# Minibinder mutations against a Ranunculaceae S-protein homolog

The target was an S-protein homolog from Ranunculaceae.

Target sequence: MGFGFSSNKIHGSKLTQLLLVAVMFLLWECSSVSGQRWISQIKTTVSVWNQLSENSTQHTGLYLHCKSADDDLGPHVLGVGQEFKWKFYVNIWETTLFWCYMAWIDTDGRQVQGSFDVYKAKRDYRKSGYHYCPRYVKRRGIYGNGPEPMFTWAPKE

Starting binder: MKERVIRDENGEIILMLYRGFNLFKVKDKVKLIFEKSPIKATAKSIEDAKKLADKLVEEYEKEKAKQ

Co-folded model of the target and the binder:
């Protein structure tokens, strides 16, 4: 065994091996840190607005409780013109989902409530303005950026 | 006329309409929002919120009558 380790057969290949190890380590770090959990490094914002009285002649409050599989955002009450917003990263599988329970009582006593998927990555992530998703709660329903409601309230029984 | 309350899945009141006030039960308090003007208030319970709403309605009616 008097030969082997000092043969220096690694003169050019030693540098090549070091570069390969460094590249593999860098690829491993990048793969395990940045690319595995979120589809974007920019947070998405959802904002829910109470617009139950557009002309400000009525002050109907909105009960709001939003959740995801991992987070409970707790109950909130919004006066007309107030917002509740939160920020999050969208996961790499585009399965990020927030749903909100909403409830209000109209001035005539009509009870209105429902649960709606206010953010759904498979629906919302690839649309225009995908980093900011406003949701406007109105008497006819819940609106996004379009002229028609995304969701409507259930009919009165 | 149907009952003017909304309850959670456990039957607990989360929202009630009382004398023009929306009474919202949120955790350990009740928030009051008046339908006819930008009056807002907070109480410790539904019972206390109703008493407060009665006082505020009386004050509102007195101020309204001056106009």
């Amino acid at each position: 065994m008097g030969f082997g380790f000092s043969s220096n057969k690694i003169h050019g290949s030693k540098l090549t091996q070091l570069l390969l190890v460094a590249v593999m380590f860098l690829l491993w770090e990048c793969s395990s840190v940045s690319g595995q959990r979120w589809i974007s490094q920019i947070k998405t914002t959802v904002s829910v607005w109470n617009q139950l009285s557009e002309n400000s002649t009525q002050h109907t409050g909105l009960y709001l409780h939003c959740k995801s599989a991992d987070d409970d955002l707790g109950p909130h009450v919004l006066g007309v013109g107030q917002e509740f917003k939160w920020k999050f990263y969208v996961n790499i599988w585009e399965t990020t989902l927030f749903w909100c329970y909403m409830a209000w009582i109209d001035t005539d006593g009509r009870q209105v409530q429902g649960s709606f998927d206010v953010y759904k990555a498979k629906r919302d992530y690839r649309k225009s303005g995908y980093h900011y998703c406003p949701r406007y709660v109105k008497r006819r329903g819940i609106y996004g950026n379009g002229p028609e409601p995304m969701f409507t309230w259930a009919p009165k029984e | 006329m149907k009952e003017r309350v909304i309850r959670d899945e456990n039957g607990e009141i989360i929202l009630m309409l009382y004398r023009g006030f929306n009474l919202f039960k949120v955790k350990d308090k009740v928030k009051l929002i008046f339908e006819k003007s930008p009056i807002k208030a907070t109480a410790k319970s539904i019972e206390d919120a109703k008493k407060l709403a009665d006082k505020l309605v009386e004050e509102y009616e007195k101020e309204k009558a001056k106009q």

Every binding verdict here rests on the evaluation of a predicted structure, so structures and outcomes alike were computed, not measured.

## The strands facing target Tyr63

The first variant, F24W, was predicted to be severely damaging. In the starting design, binder Phe24 lay on the third strand against target Gly61, Leu62, Tyr63 and Val77. With tryptophan there, the binder could not be placed reliably. The larger, fused ring may not have fitted a surface that suited a phenyl group.

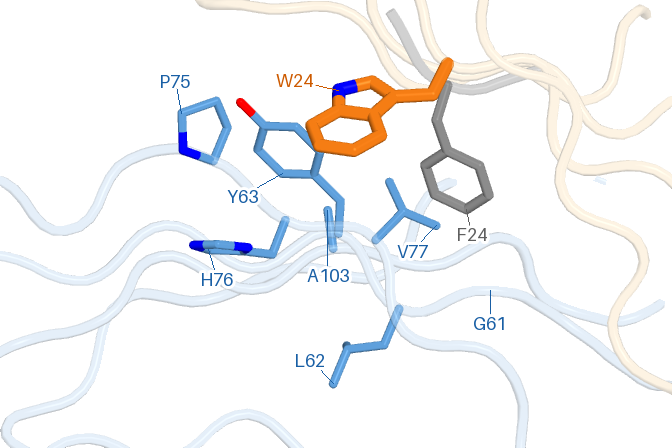
F24W near target Gly61, Leu62, Tyr63 and Val77, with the old side chain gray, the new one orange and target residues blue. In every panel, a dashed line is a polar contact in that particular model; only those that persist from model to model count as bonds in the text.

Combining I6L and I14V gave a far poorer predicted binder. Binder Ile6, on the first strand, had touched target Ala103, Ile105 and Gln111, while Ile14, on the second, had rested on target Tyr63 and Tyr101. No dependable binding arrangement remained. Leucine moves the side-chain branch and valine removes a carbon, but this pair could not show which mattered.

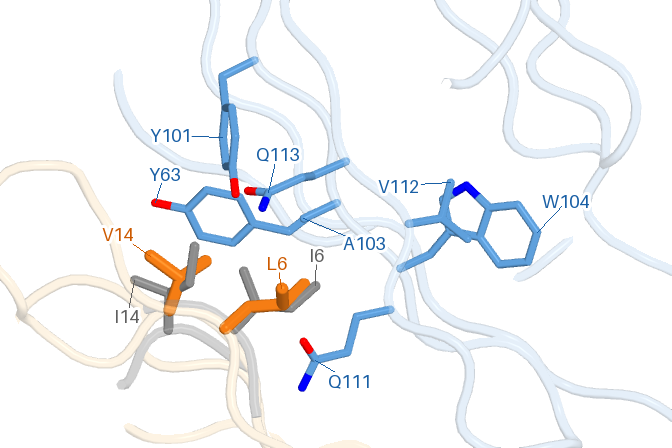
I6L and I14V beside target Tyr63, Tyr101, Ala103 and Gln111.

With I14L and E35Q, the modelled interaction got much weaker. Binder Glu35, in a loop, had formed a backbone-to-backbone hydrogen bond with target His59 and leaned on target Thr107. Neither these contacts nor those of binder Ile14 could be traced in the uncertain model, leaving both mutations under suspicion.

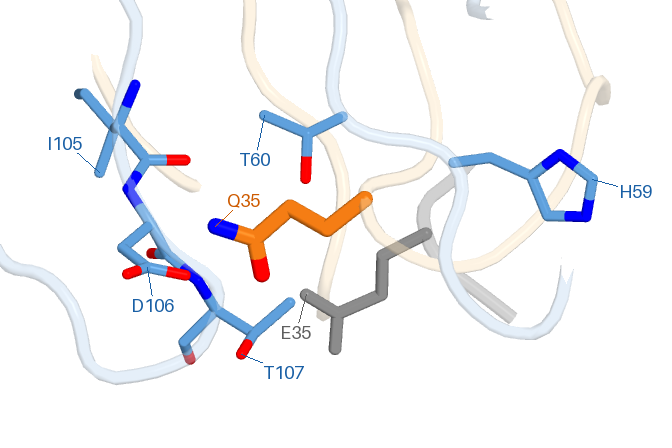
E35Q, laid onto the earlier design's pose, near target His59, Ile105 and Thr107.

## The His59 loop and its neighbouring strands

K36N was expected to reduce affinity sharply. Binder Lys36, a loop residue, had only grazed target His59, yet the variant had no well-defined position on the target. So slight a contact did not explain the loss.

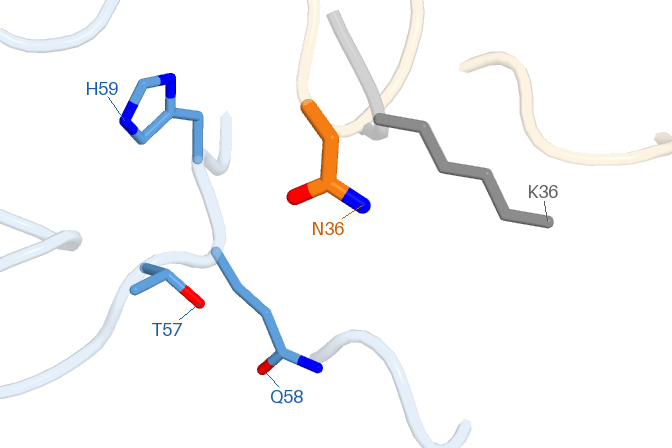
K36N beside target Thr57, Gln58 and His59.

F24T together with V26A was predicted to be very harmful. Threonine removed the binder's ring from the patch around target Tyr63, and alanine shortened a loop side chain that had met target Pro75. The docking became unreliable, plausibly because too much nonpolar surface was lost, although the two effects could not be separated.

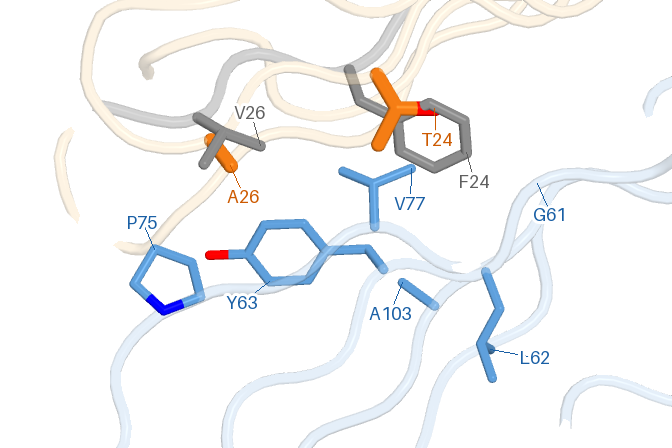
F24T and V26A near target Tyr63, Pro75 and Val77.

L15R made a much poorer predicted binder. Leu15, on the binder's second strand, had nestled against target Trp104 and Ile105, whereas arginine gave no trustworthy complex. A long, charged side chain probably suited this nonpolar spot badly, since burying a charge without a partner is costly.

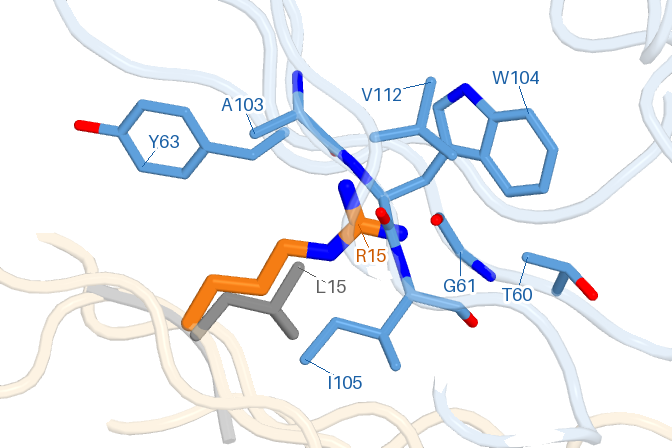
L15R, laid onto the earlier design's pose, near target Ala103, Trp104 and Ile105.

L15F was also predicted to be highly damaging, and the binder's placement was again uncertain. Phenylalanine kept the position hydrophobic, which suggested that the space beside target Trp104 and Ile105 selected for size and shape as well.

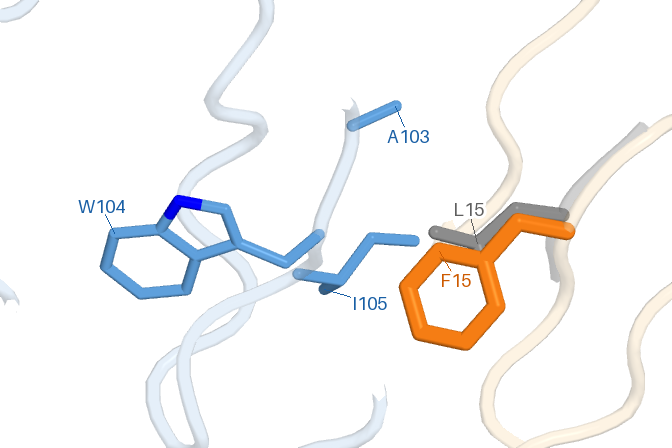
L15F beside target Ala103, Trp104 and Ile105.

The modelled interaction weakened greatly with I33Q and K40V. On the binder's fourth strand, Ile33 had brushed target His59, Gly61 and the stretch from Val77 to Gly79, while Lys40, on the fifth, had just reached target Gln82. These marginal contacts did not explain why the variant lacked a convincing pose. The starting design remained the running best.

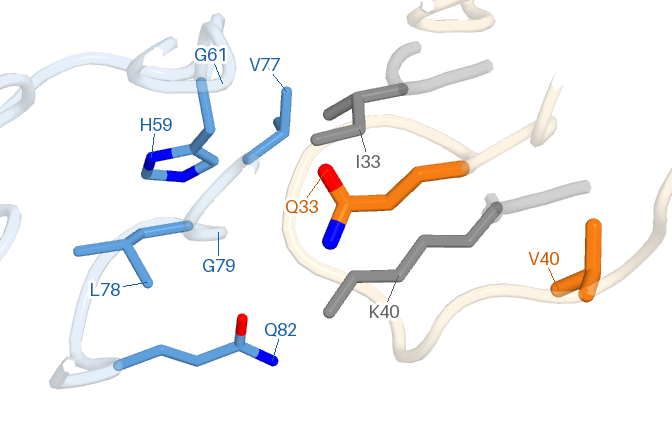
I33Q and K40V near target His59, Val77, Gly79 and Gln82.

## The loops and edges of the interface

E35Q alone was predicted to be strongly advantageous and became the running best. Binder Gln35 kept the backbone bond to target His59 and the contact with Thr107, and added a hydrogen bond to the backbone of target Ile105. Glutamine's amide can donate a hydrogen bond, which a charged glutamate cannot, and that likely explained the gain. It also pointed to I14L as the problem in the earlier pairing.

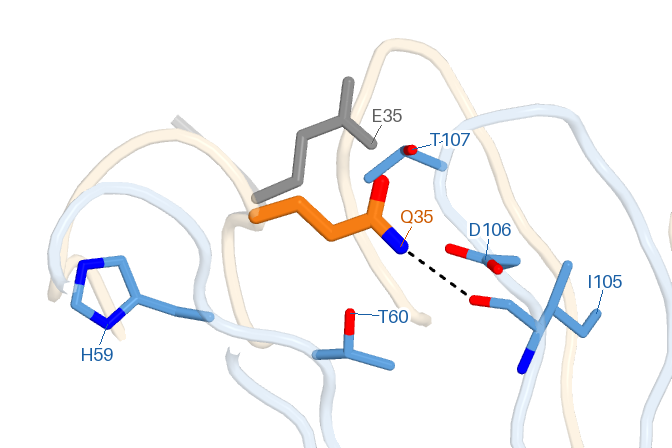
E35Q among target His59, Ile105 and Thr107.

Adding I33S and F34Y was expected to reduce affinity severely. Both binder residues lay on the fourth strand with only glancing target contacts, Phe34 reaching just His59, and the variant could not be docked with confidence. More polar side chains might have disturbed the strand leading into Gln35, but the contacts offered no direct explanation.

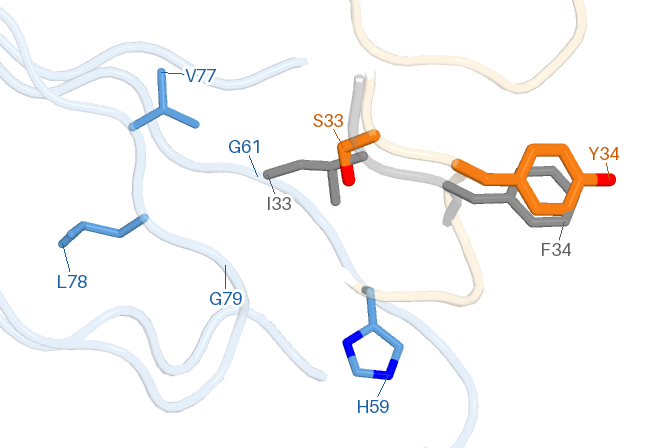
I33S and F34Y near target His59, Gly61 and Val77.

E3P with K40G yielded a far poorer predicted binder. Glu3, just before the binder's first strand, had made a backbone hydrogen bond to target Gln111, which proline merely skimmed. Gly40 lost the lysine's faint contacts with target Gly79 and Gln82. Proline lacks a backbone NH and glycine tends to destabilize strands, so either could have contributed.

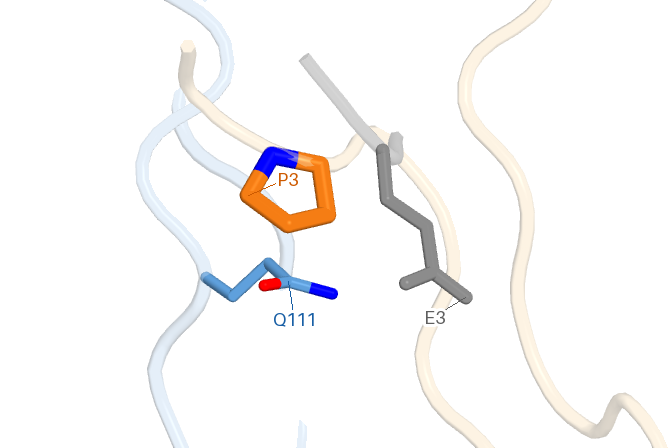
E3P beside target Gln111.

## The surface around target Ile105 and Gln111

The modelled interaction got stronger with R4S and V26L, and this variant became the running best. In the previous one, Arg4 on the binder's first strand had hardly engaged target Ile105 and Gln111. Serine sat against Ile105 and Gly109 and hydrogen-bonded to the Gly109 backbone. Binder Leu26 kept valine's contact with target Pro75 and also reached Val77. A compact hydroxyl and a longer nonpolar side chain were both plausible contributors, and neither was tested alone.

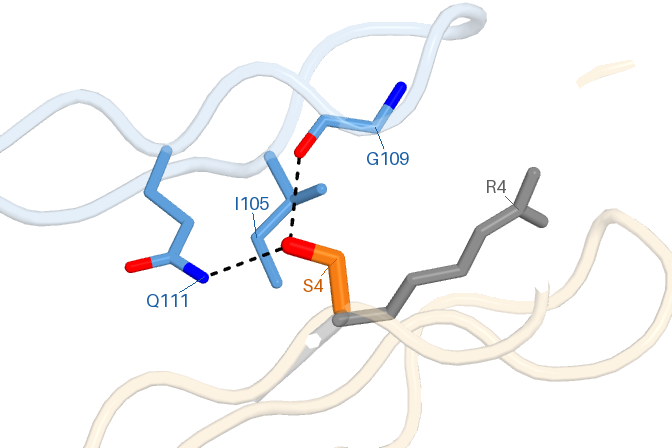
R4S near target Ile105, Gly109 and Gln111.

I6V plus I14F was predicted to be very damaging. Valine trimmed the binder side chain facing target Ala103, Ile105 and Gln111, while phenylalanine added bulk against target Tyr63 and Tyr101. No reliable complex emerged, and a gap at one site or crowding at the other could have been responsible.

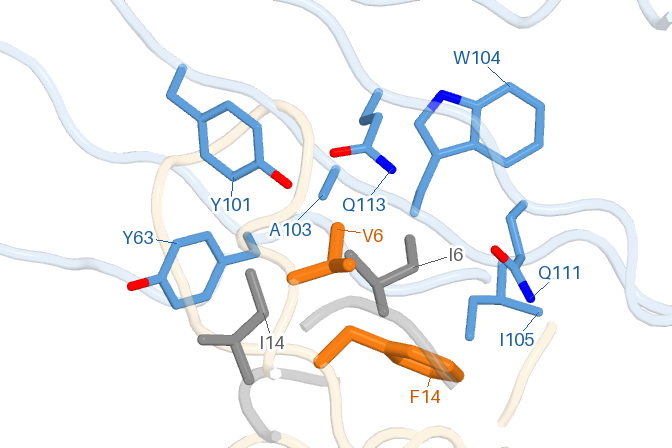
I6V and I14F, laid onto the earlier design's pose, near target Tyr63, Tyr101, Ile105 and Gln111.

L15I was predicted to be tolerated, with essentially no change, and was not carried forward. Binder Ile15 preserved leucine's contacts with target Ala103, Trp104 and Ile105 and also touched Tyr63. Unlike arginine or phenylalanine, an aliphatic side chain of the same size apparently fitted, though the extra contact brought no evident benefit.

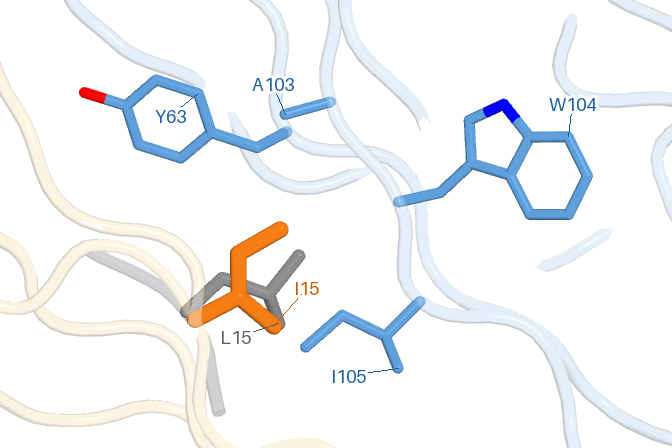
L15I among target Tyr63, Ala103, Trp104 and Ile105.

V5T and S37A together were expected to enhance affinity, and both entered the running best. Thr5, on the binder's first strand, kept valine's backbone hydrogen bond to target Gln111, and Ala37, in the loop, remained barely within reach of target His59. Binder Ile6 even lost its contact with target Ala103. The contacts therefore did not explain the gain or show which mutation supplied it.

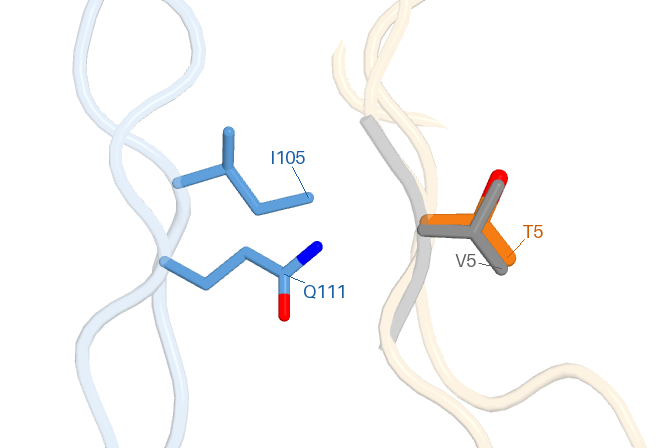
V5T beside target Ile105 and Gln111.

## From target His59 across to Tyr101

Q35R was predicted to be harmful. Binder Arg35 retained the backbone bond to target His59, but traded glutamine's bond to the Ile105 backbone and its packing against Thr107 for a bond to the Thr107 backbone. Together with the glutamate result, this suggested that the site preferred a neutral donor of glutamine's length.

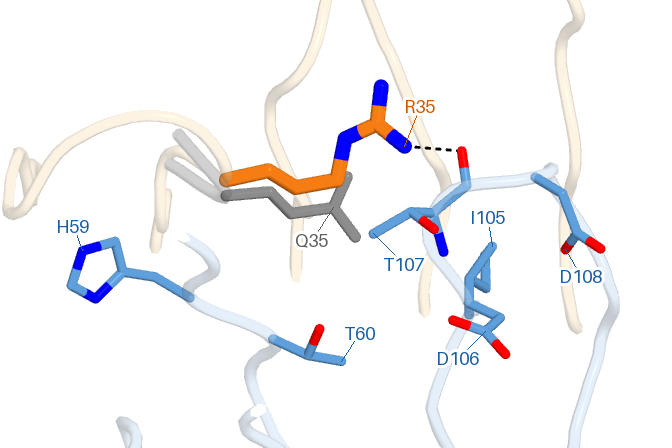
Q35R near target His59, Ile105, Thr107 and Asp108.

With F34V, the modelled interaction became far weaker. Valine, like phenylalanine, scarcely met target His59, so the contacts gave no reason for the drop. The ring may have supported the binder's own fold next to Gln35.

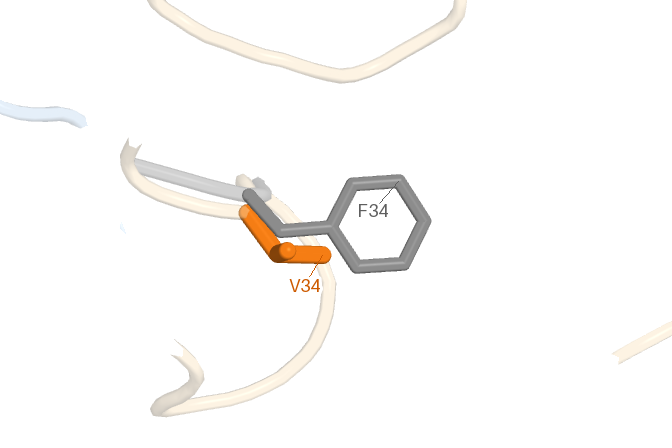
F34V on the binder, with no target residue close enough to be drawn.

Pairing L15Y with K31R produced a much poorer predicted binder. Binder Tyr15 still lay against target Ala103, Trp104 and Ile105, and gained hydrogen bonds to the backbones of target Gly61 and Ile105. However, binder Asn22 lost its own bond to the Gly61 backbone, and Arg31, on the fourth strand, gave up lysine's contact with target Val77. An oversized ring would have been consistent with the L15F result, but K31R could also have been responsible.

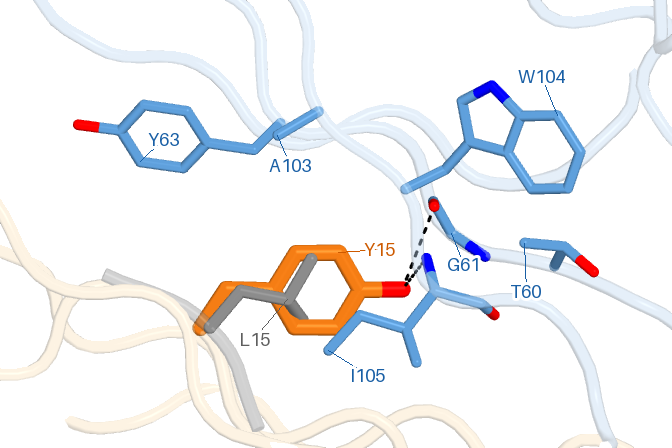
L15Y near target Gly61, Ala103, Trp104 and Ile105.

I14V with L15I was predicted to be harmless, leaving the running best unchanged. Binder Val14 kept target Tyr63 but no longer reached Tyr101, while Ile15 again added Tyr63 to its contacts. Since L15I alone had been neutral, the Tyr101 contact seemed dispensable here. That cast suspicion on I6L in the earlier I6L and I14V variant, although the surrounding sequence had differed.

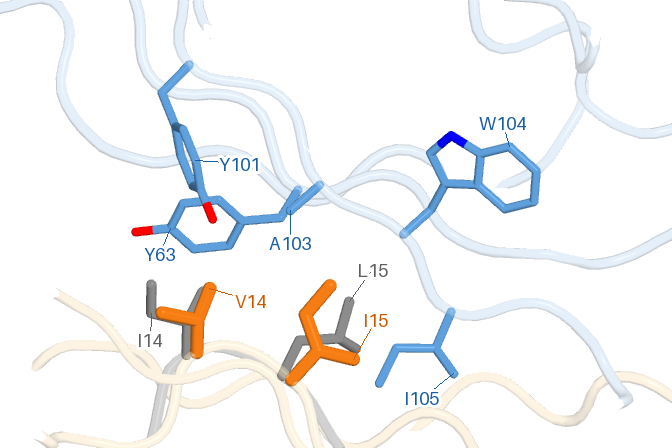
I14V and L15I near target Tyr63, Tyr101, Trp104 and Ile105.

## What this target wants from a binder

The best design overall carried R4S, V5T, V26L, E35Q and S37A. It was a far better predicted binder than the start, with a confidently modelled interface.

Final binder: MKESTIRDENGEIILMLYRGFNLFKLKDKVKLIFQKAPIKATAKSIEDAKKLADKLVEEYEKEKAKQ

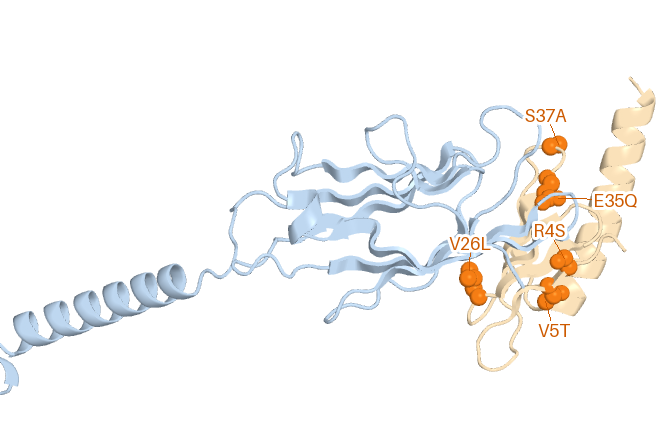
The whole final complex, with the target pale blue, the binder pale orange and side chains that differ from the start as orange spheres.

The predictions favored a closely fitted nonpolar centre. Binder Phe24 covered target Gly61, Leu62, Tyr63 and Val77, with Leu26 and Lys31 alongside. Binder position 15 suited leucine or isoleucine against target Ala103, Trp104 and Ile105, and position 14 suited a beta-branched residue, isoleucine or valine, against target Tyr63. Binder Ile6 and Leu17 also met target Ile105, and Ile6 was safest left alone, though it was only changed in pairs.

Around that centre, the models favored neutral polar groups that reached the target backbone. The clearest case was binder Gln35, which bonded to target Ile105 while its own backbone paired with His59. Binder Ser4 bonded to target Gly109 and Gln111, and binder Asn22 to target Gly61, although their individual contributions were not isolated.

The predictions argued against tryptophan at binder position 24, arginine or aromatic rings at 15, a charge at 35 and probably leucine at 14. They also favored keeping binder Phe34 and Lys36, whose replacements were costly despite minimal contact with the target.